Biochemist: How does a small helical binder grip a surface where hydroxyls, amides and charges surround scattered hydrophobic side chains? That is the problem at this site on staphostatin B, from Staphylococcus aureus.

The target sequence is: MYQLQFINLVYDTTKLTHLEQTNINLFIGNWSNHQLQKSICIRHGDDTSHNQYHILFIDTAHQRIKFSSIDNEEIIYILDYDDTQHILMQTSSKQGIGTSRPIVYERLV

The starting minibinder is: MTLEDLFYLYPLPPAKEIEKMTEEELKQQYDFQVLAAKEEFKQMGLEEDPKAQKEFEQYLKELEKRYKRILKEMRRKRQ

Backbone model:
Amino acid sequence: MYQLQFINLVYDTTKLTHLEQTNINLFIGNWSNHQLQKSICIRHGDDTSHNQYHILFIDTAHQRIKFSSIDNEEIIYILDYDDTQHILMQTSSKQGIGTSRPIVYERLV
Amino acid sequence: MTLEDLFYLYPLPPAKEIEKMTEEELKQQYDFQVLAAKEEFKQMGLEEDPKAQKEFEQYLKELEKRYKRILKEMRRKRQ
């Protein structure tokens, strides 16, 4: 049985370039990791969404975004885009002292 | 999620990294692993599953034990 994490990304579109917005869009979708039996649903969110995550950094050169939950800002989530079928998610401390293993998630059809 | 899955997701620092760390940095890494594992457990909706909760408590006990061992060895080598 897969466990589902909802990630509703909240950001100010008026402050982003078209390229930055395109970079966020790479991650929108439903993704899963079979080993952990975990799925993540990444969506565009707003101030009324449950499970809000604020975008902290957008790296268009490396197709990467960083964000944190509004409920726990000490954990930084890092998403890397590999291709249309695979992304990597990793967690890190704010200070960079601890990190998780990067986990590959496959796009769900 | 099992205890094994949590150690896979958040592995202990390798010996090469430990050699470069202060005791304060080791504590910070331990605190992060506890925080991140608790958040992972919450995000996966496992707080209401008594078997998952027991497994998670065992994970936290084993994690503390392993970090205490690392700290003891770090102090021994630096005498």
């Amino acid at each position: 049985m897969y466990q589902l994490q909802f990630i509703n990304l909240v950001y100010d579109t008026t402050k982003l370039t078209h390229l930055e917005q395109t970079n966020i869009n790479l991650f929108i979708g439903n993704w899963s990791n079979h080993q952990l039996q975990k799925s993540i649903c990444i969506r565009h969110g707003d101030d009324t969404s449950h499970n809000q995550y604020h975008i902290l950094f957008i790296d268009t050169a490396h197709q990467r975004i960083k964000f944190s939950s509004i409920d726990n800002e000490e954990i930084i989530y890092i998403l890397d885009y590999d291709d249309t079928q695979h992304i990597l998610m990793q967690t890190s401390s704010k200070q960079g002292i601890g990190t998780s293993r990067p986990i590959v998630y496959e796009r769900l059809v | 999620m099992t205890l094994e899955d949590l150690f896979y997701l958040y592995p202990l620092p390798p010996a090469k990294e430990i050699e470069k760390m202060t005791e304060e940095e080791l504590k910070q890494q331990y605190d992060f692993q506890v925080l991140a594992a608790k958040e992972e457990f919450k995000q996966m909706g496992l707080e209401e599953d008594p078997k998952a909760q027991k497994e998670f408590e065992q994970y936290l006990k084993e994690l503390e034990k392993r970090y205490k061992r690392i700290l003891k060895e770090m102090r021994r080598k630096r005498q």

Structural biologist: It has to cover nonpolar surface while compensating polar groups for the water they lose. Initially, the binder's first helix lies against target Leu36, Arg101 and Ile103, while its third runs from target Ile97 past Ile75 to Lys38. All structures and binding effects here come from a computer's assessment of the interface, and none is measured.

Biochemist: With that as our working design, what do the binder mutations Met1Tyr, Gln28Leu and Met44Gln do?

Structural biologist: The mutant ranks lower and is set aside. Tyr1 leans more closely on target Gln3, and in the third helix Leu28 covers target Ile97 as glutamine does. Gln44 hydrogen-bonds to target Gln3 but gives up methionine's contact with target Lys38. No single mutation can be blamed.

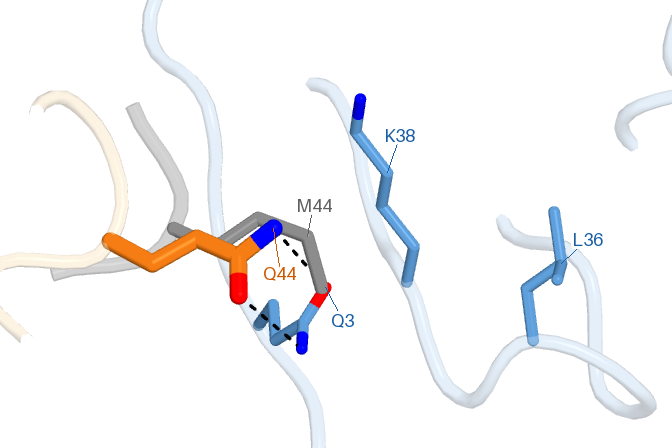
Met44Gln beside target Gln3, Leu36 and Lys38, with the old side chain gray, the new one orange and target residues blue. The close-ups each come from a single predicted structure, whose polar contacts are dashed; a bond that most other predictions lack is treated as absent in the text.

Biochemist: What about Pro11Glu with Tyr59Lys?

Structural biologist: The predicted effect is slightly positive, and both join the working design. In the loop after the first helix, Pro11 only grazes target Arg101, whereas glutamate rests against it and forms a salt bridge. Binder Tyr8 gains a hydrogen bond to that arginine too. Charge pairing plausibly helps, though Lys59, without lasting target contact in the fourth helix, could also contribute.

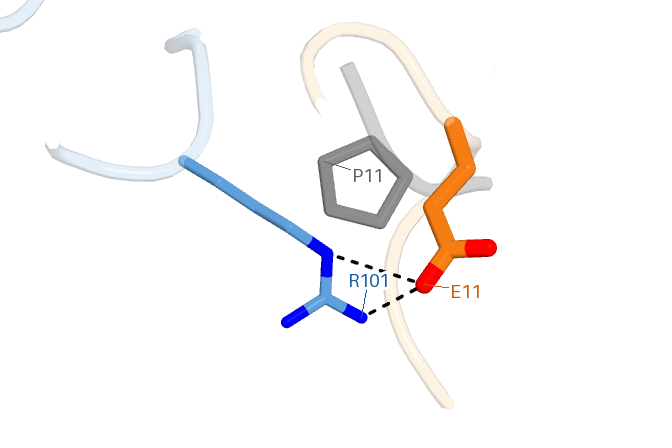
Pro11Glu next to target Arg101.

Biochemist: How do Tyr8Met and Glu11Phe fare together?

Structural biologist: They rank far lower. Tyr8, in the first helix, lies against target Arg101 and hydrogen-bonds to it, while methionine hardly reaches it. Phe11 still touches the arginine but cannot pair with its charge. I infer that nonpolar contact alone serves this residue poorly.

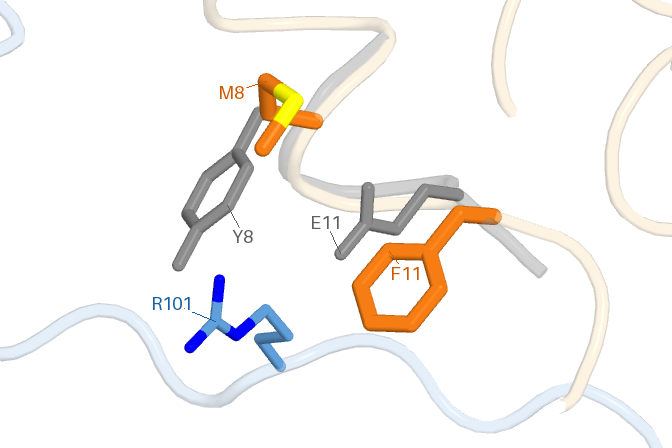
Tyr8Met and Glu11Phe around target Arg101.

Biochemist: And Tyr10His with Glu39Thr?

Structural biologist: The predicted effect is strongly negative. The binder's loop residue Tyr10 hydrogen-bonds to target Thr91 and sits against Ser100, and the shorter histidine only skims them. In the third helix, Thr39 retains glutamate's contacts with target Asn72 and Ile75. Lost reach at position 10 is a possible cause, but the lost charge at 39 may matter too.

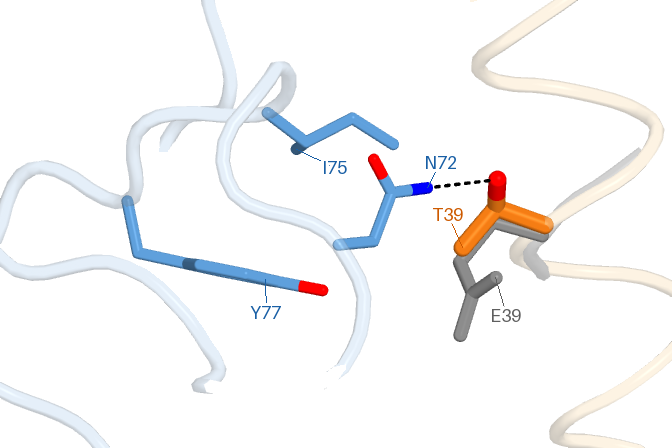
Glu39Thr among target Asn72, Ile75 and Tyr77.

Biochemist: What happens with Tyr8Leu and Met44Asn?

Structural biologist: This mutant ranks far lower. Asn44 meets target Gln3 as methionine does, but Leu8 lacks tyrosine's hydrogen bonds to target Arg101 and scarcely touches it. The backbone bond between binder Leu9 and that arginine also disappears. Both replacements of Tyr8 suggest that a flat ring with a hydroxyl suits arginine, though neither comes alone.

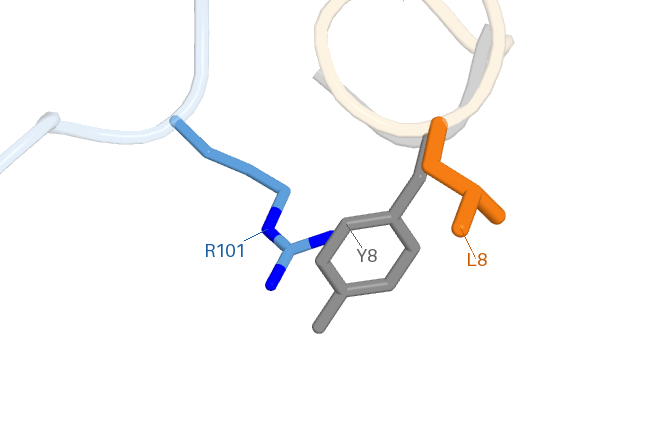
Tyr8Leu beside target Arg101.

Biochemist: Suppose the mutations are Lys16Glu, Gln29Ala and Gln43Lys.

Structural biologist: That ranks slightly higher, so all three are carried forward. Position 16, in the second helix, has no persistent target contact either way. In the third helix, Ala29 largely withdraws from target Gly98, and Lys43 keeps glutamine's hydrogen bond to target Tyr77. Binder Tyr10 even loses its bond to target Thr91, so the contacts do not explain the gain.

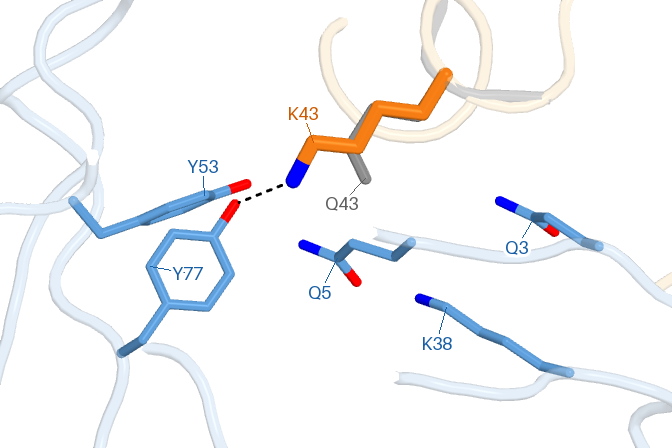
Gln43Lys among target Gln3, Gln5, Lys38, Tyr53 and Tyr77.

Biochemist: What comes of Asp5Glu with Lys77Arg?

Structural biologist: The predicted effect is about neutral, and the working design stays. Both mutations preserve charge. Glu5, in the first helix, rests on target Leu36 as aspartate does, and neither residue at position 77, in the fourth helix, steadily engages the target.

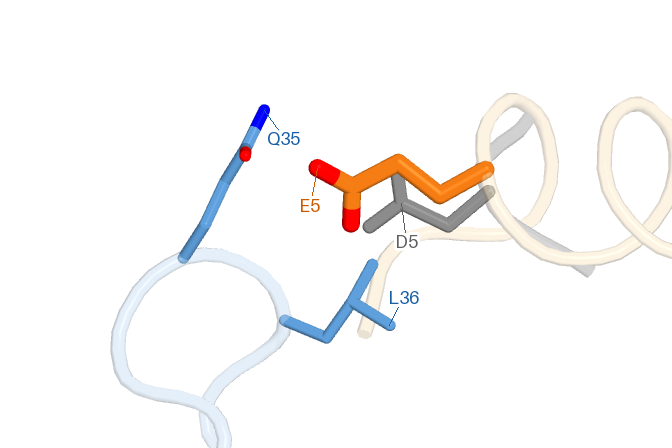
Asp5Glu near target Gln35 and Leu36.

Biochemist: How about Met1His and Phe32Thr?

Structural biologist: The mutant ranks far lower. In the working design, Met1 shares a backbone hydrogen bond with target Leu36, and Phe32 projects from the third helix onto target Ile75, Thr91, Ser92, Ser93, Gly98 and Thr99. Threonine is probably too small to cover that patch, but the mutant cannot be placed reliably, so its contacts are unknown.

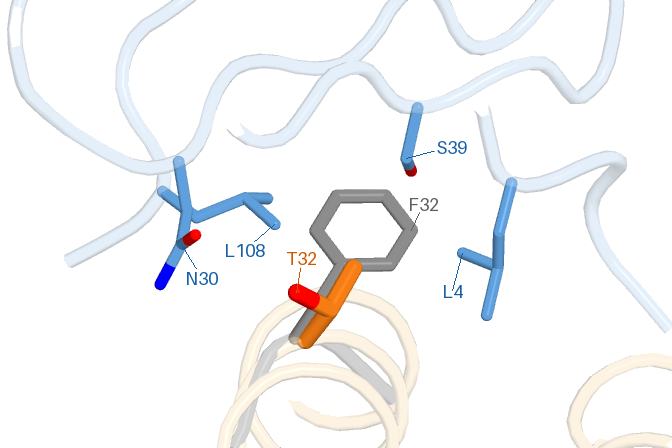
Phe32Thr, with the old binder overlaid on the new pose, near target Leu4, Asn30, Ser39 and Leu108.

Biochemist: And Phe32Asn, Glu39Ser and Lys43Tyr?

Structural biologist: The predicted effect is strongly negative, and the binding arrangement becomes uncertain. Three contacts of the third helix change together: the phenyl ring, the glutamate bonded to target Asn72, and the lysine bonded to target Tyr77. A small polar amide seems a poor substitute for the ring, but its share is unresolved.

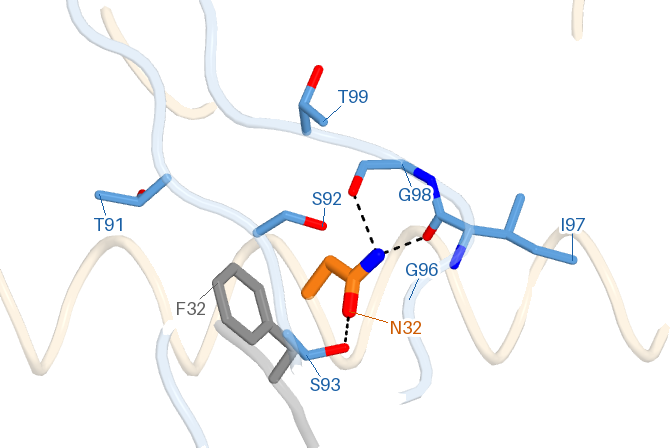
Phe32Asn with target Thr91 to Ser93 and Gly96 to Thr99.

Biochemist: Where does Met1Ser with Lys43Phe land?

Structural biologist: It ranks far lower. Ser1 loses the terminal backbone bond to target Leu36. Phe43 settles against target Gln5, and its side chain has no donor for target Tyr77. Either loss could contribute, as could binder Asp5 shifting from target Leu36 to Gln35.

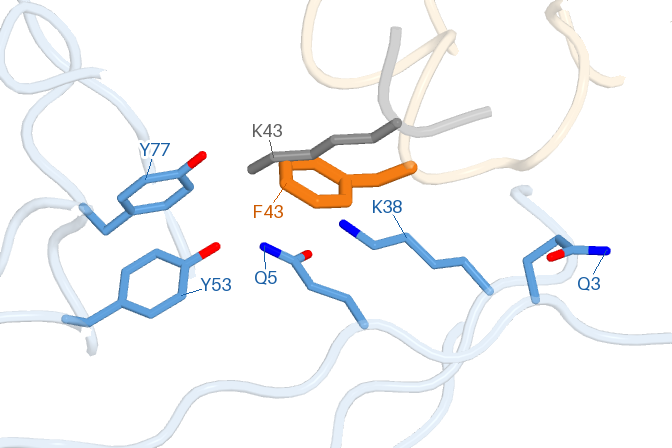
Lys43Phe among target Gln3, Gln5, Lys38, Tyr53 and Tyr77.

Biochemist: What about Met1Ile and Lys43Ser at those same positions?

Structural biologist: Again the predicted effect is strongly negative. Ile1 keeps the backbone bond to target Leu36 and adds contact with Gln3, while the short Ser43 finds no stable partner. Binder Tyr8 also loses a hydrogen bond to target Arg101. Preserving the terminal backbone bond is apparently not enough.

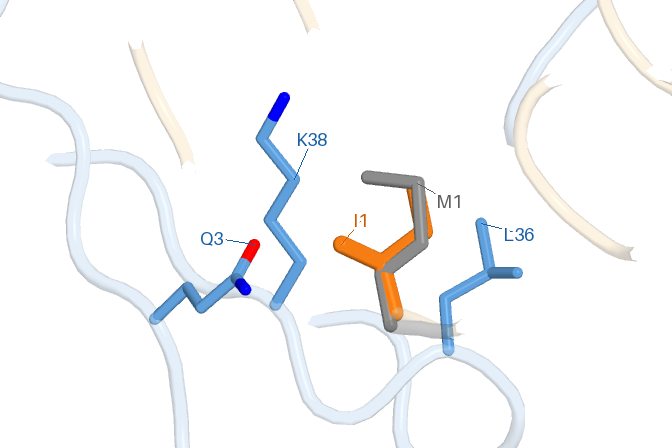
Met1Ile beside target Gln3, Leu36 and Lys38.

Biochemist: What do Leu9Tyr, Glu25Phe and Phe32Ser give?

Structural biologist: A mutant that ranks far lower, with no trustworthy placement. In the working design, Leu9 touches target Ile103 and pairs backbones with Arg101, while binder Glu25 lies on target Ile97. Aromatics at those positions do not rescue a binder lacking Phe32, and they may do harm themselves.

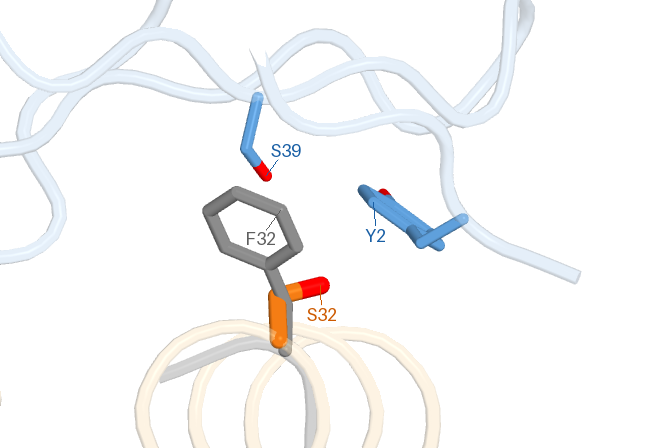
Phe32Ser, with the old binder overlaid on the new pose, near target Tyr2 and Ser39.

Biochemist: How does Leu12Tyr with Lys43Asn compare?

Structural biologist: It ranks lower. Neither residue at binder loop position 12 makes lasting target contact. Asn43 only brushes target Gln5 and Tyr77, losing lysine's hydrogen bond, perhaps because it is too short. Binder Phe32 also loses contact with target Thr91 and Thr99.

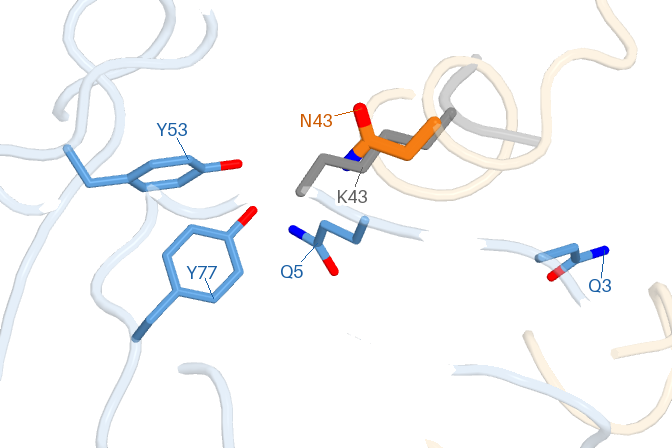
Lys43Asn among target Gln3, Gln5, Tyr53 and Tyr77.

Biochemist: And Met1His, Phe32Asn and Gln33His?

Structural biologist: The predicted effect is strongly negative. Besides the terminal methionine and the phenyl ring, this replaces a third-helix glutamine that hydrogen-bonds to the backbone of target Thr99. The new contacts are too uncertain to read, as in the other mutants lacking Phe32, which suggests that the ring anchors the binder.

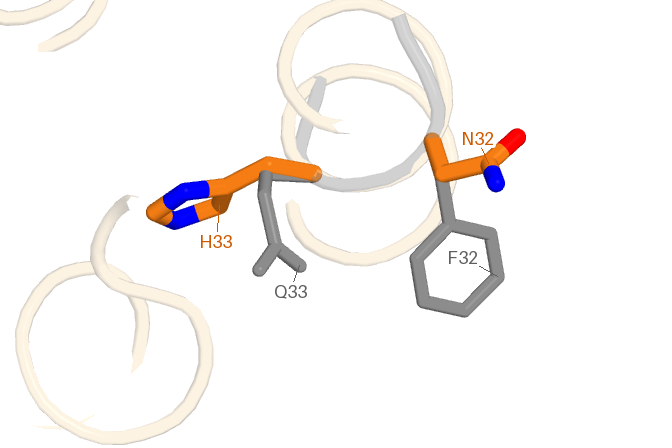
Phe32Asn and Gln33His, with the old binder overlaid on the new pose and no target residue near enough to draw.

Biochemist: What follows from Glu25Tyr and Lys43Ile?

Structural biologist: The ranking is essentially unchanged, and neither is kept. Tyr25, in the third helix, maintains contact with target Ile97. Ile43 trades the hydrogen bond to target Tyr77 for packing against Gln5. That bond therefore looks dispensable, unless Tyr25 offsets its loss.

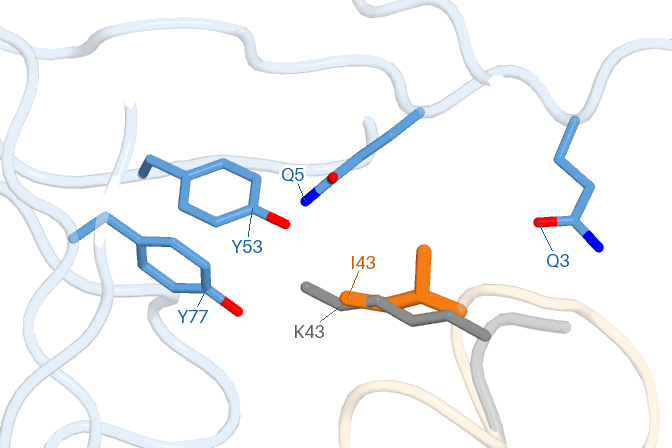
Lys43Ile among target Gln3, Gln5, Tyr53 and Tyr77.

Biochemist: How do Met1Tyr, Gln33Tyr and Ala36Met fare?

Structural biologist: Their predicted effect is negative. Each covers more of the target: Tyr1 meets Gln3, Leu36 and Lys38, Tyr33 meets Gly98 and Thr99, and Met36, also in the third helix, meets Ile75 and Thr91. However, binder Phe32 and Leu35 both lose target Ile75, and Phe32 loses Thr99. The added bulk may displace existing packing.

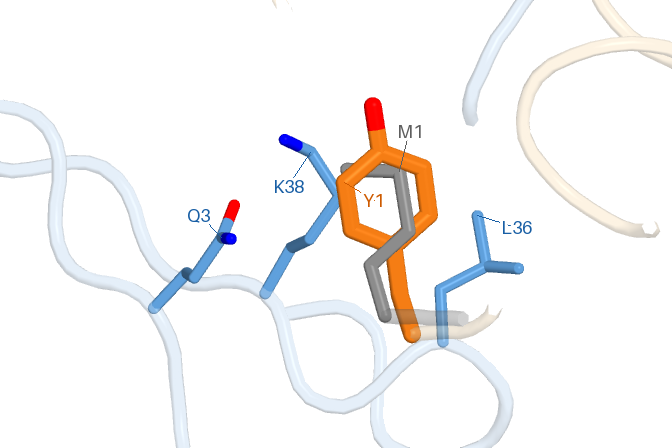
Met1Tyr beside target Gln3, Leu36 and Lys38.

Biochemist: What about Asp5Glu with Gln33Leu?

Structural biologist: This ranks higher and becomes the working design. Glu5 stays against target Leu36, while Leu33 gives up glutamine's bond to the backbone of target Thr99 and hardly touches it. The earlier neutral mutant containing Asp5Glu points toward Leu33, without strictly isolating it. The contacts offer no clear reason, though leucine's preference for helices might help.

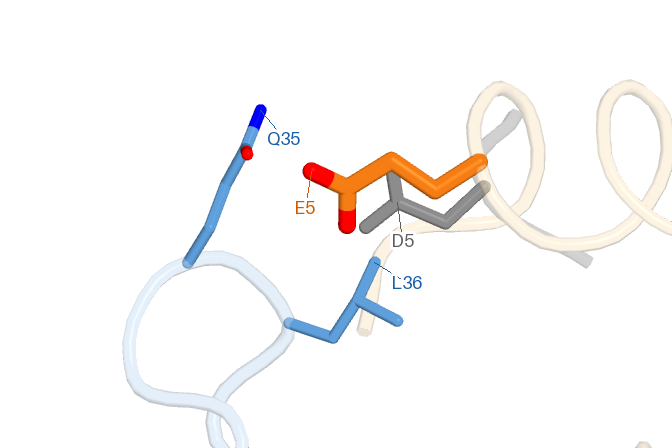
Asp5Glu alongside target Gln35 and Leu36.

Biochemist: Which design is best overall?

Structural biologist: That one, which ranks far higher than the start and has a confidently predicted interface. It carries Asp5Glu, Pro11Glu, Lys16Glu, Gln29Ala, Gln33Leu, Gln43Lys and Tyr59Lys.

Its sequence is: MTLEELFYLYELPPAEEIEKMTEEELKQAYDFLVLAAKEEFKKMGLEEDPKAQKEFEQKLKELEKRYKRILKEMRRKRQ

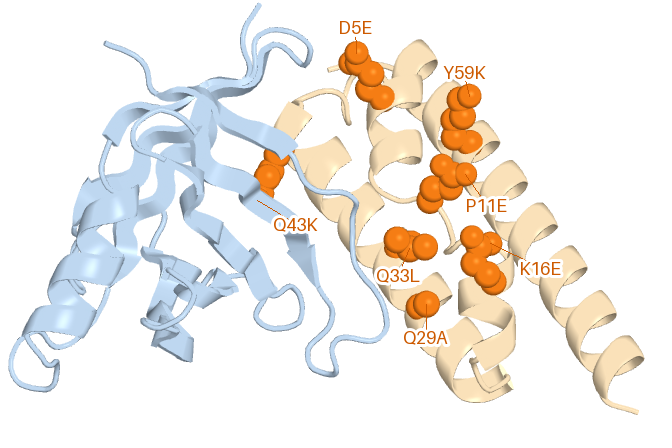
The whole final complex, with the target pale blue, the binder pale orange and side chains that differ from the start as orange spheres.

Biochemist: So what does this target want from a binder?

Structural biologist: The predictions favor two main attachments, inferred from mutations made in combination. One is binder Phe32, spread across target Ile75 and the stretch from Thr91 to Thr99. The other surrounds target Arg101 with the binder's hydrogen-bonding Tyr8, Leu9 backbone and acidic Glu11, while binder Tyr10 rests on neighboring target Ser100.

In support, they favor binder Met1 and an acidic residue 5 at target Leu36, Leu35 and Glu39 at target Ile75, and Glu40 paired with target Lys38. Leucine suits binder position 33. Position 43 accommodates lysine, glutamine or isoleucine, whereas serine, asparagine and aromatics appear there only in lower-ranking mutants. The predictions disfavor small polar residues at 32, stripping away the polar partners of target Arg101, and adding bulk that disturbs the packing of Phe32.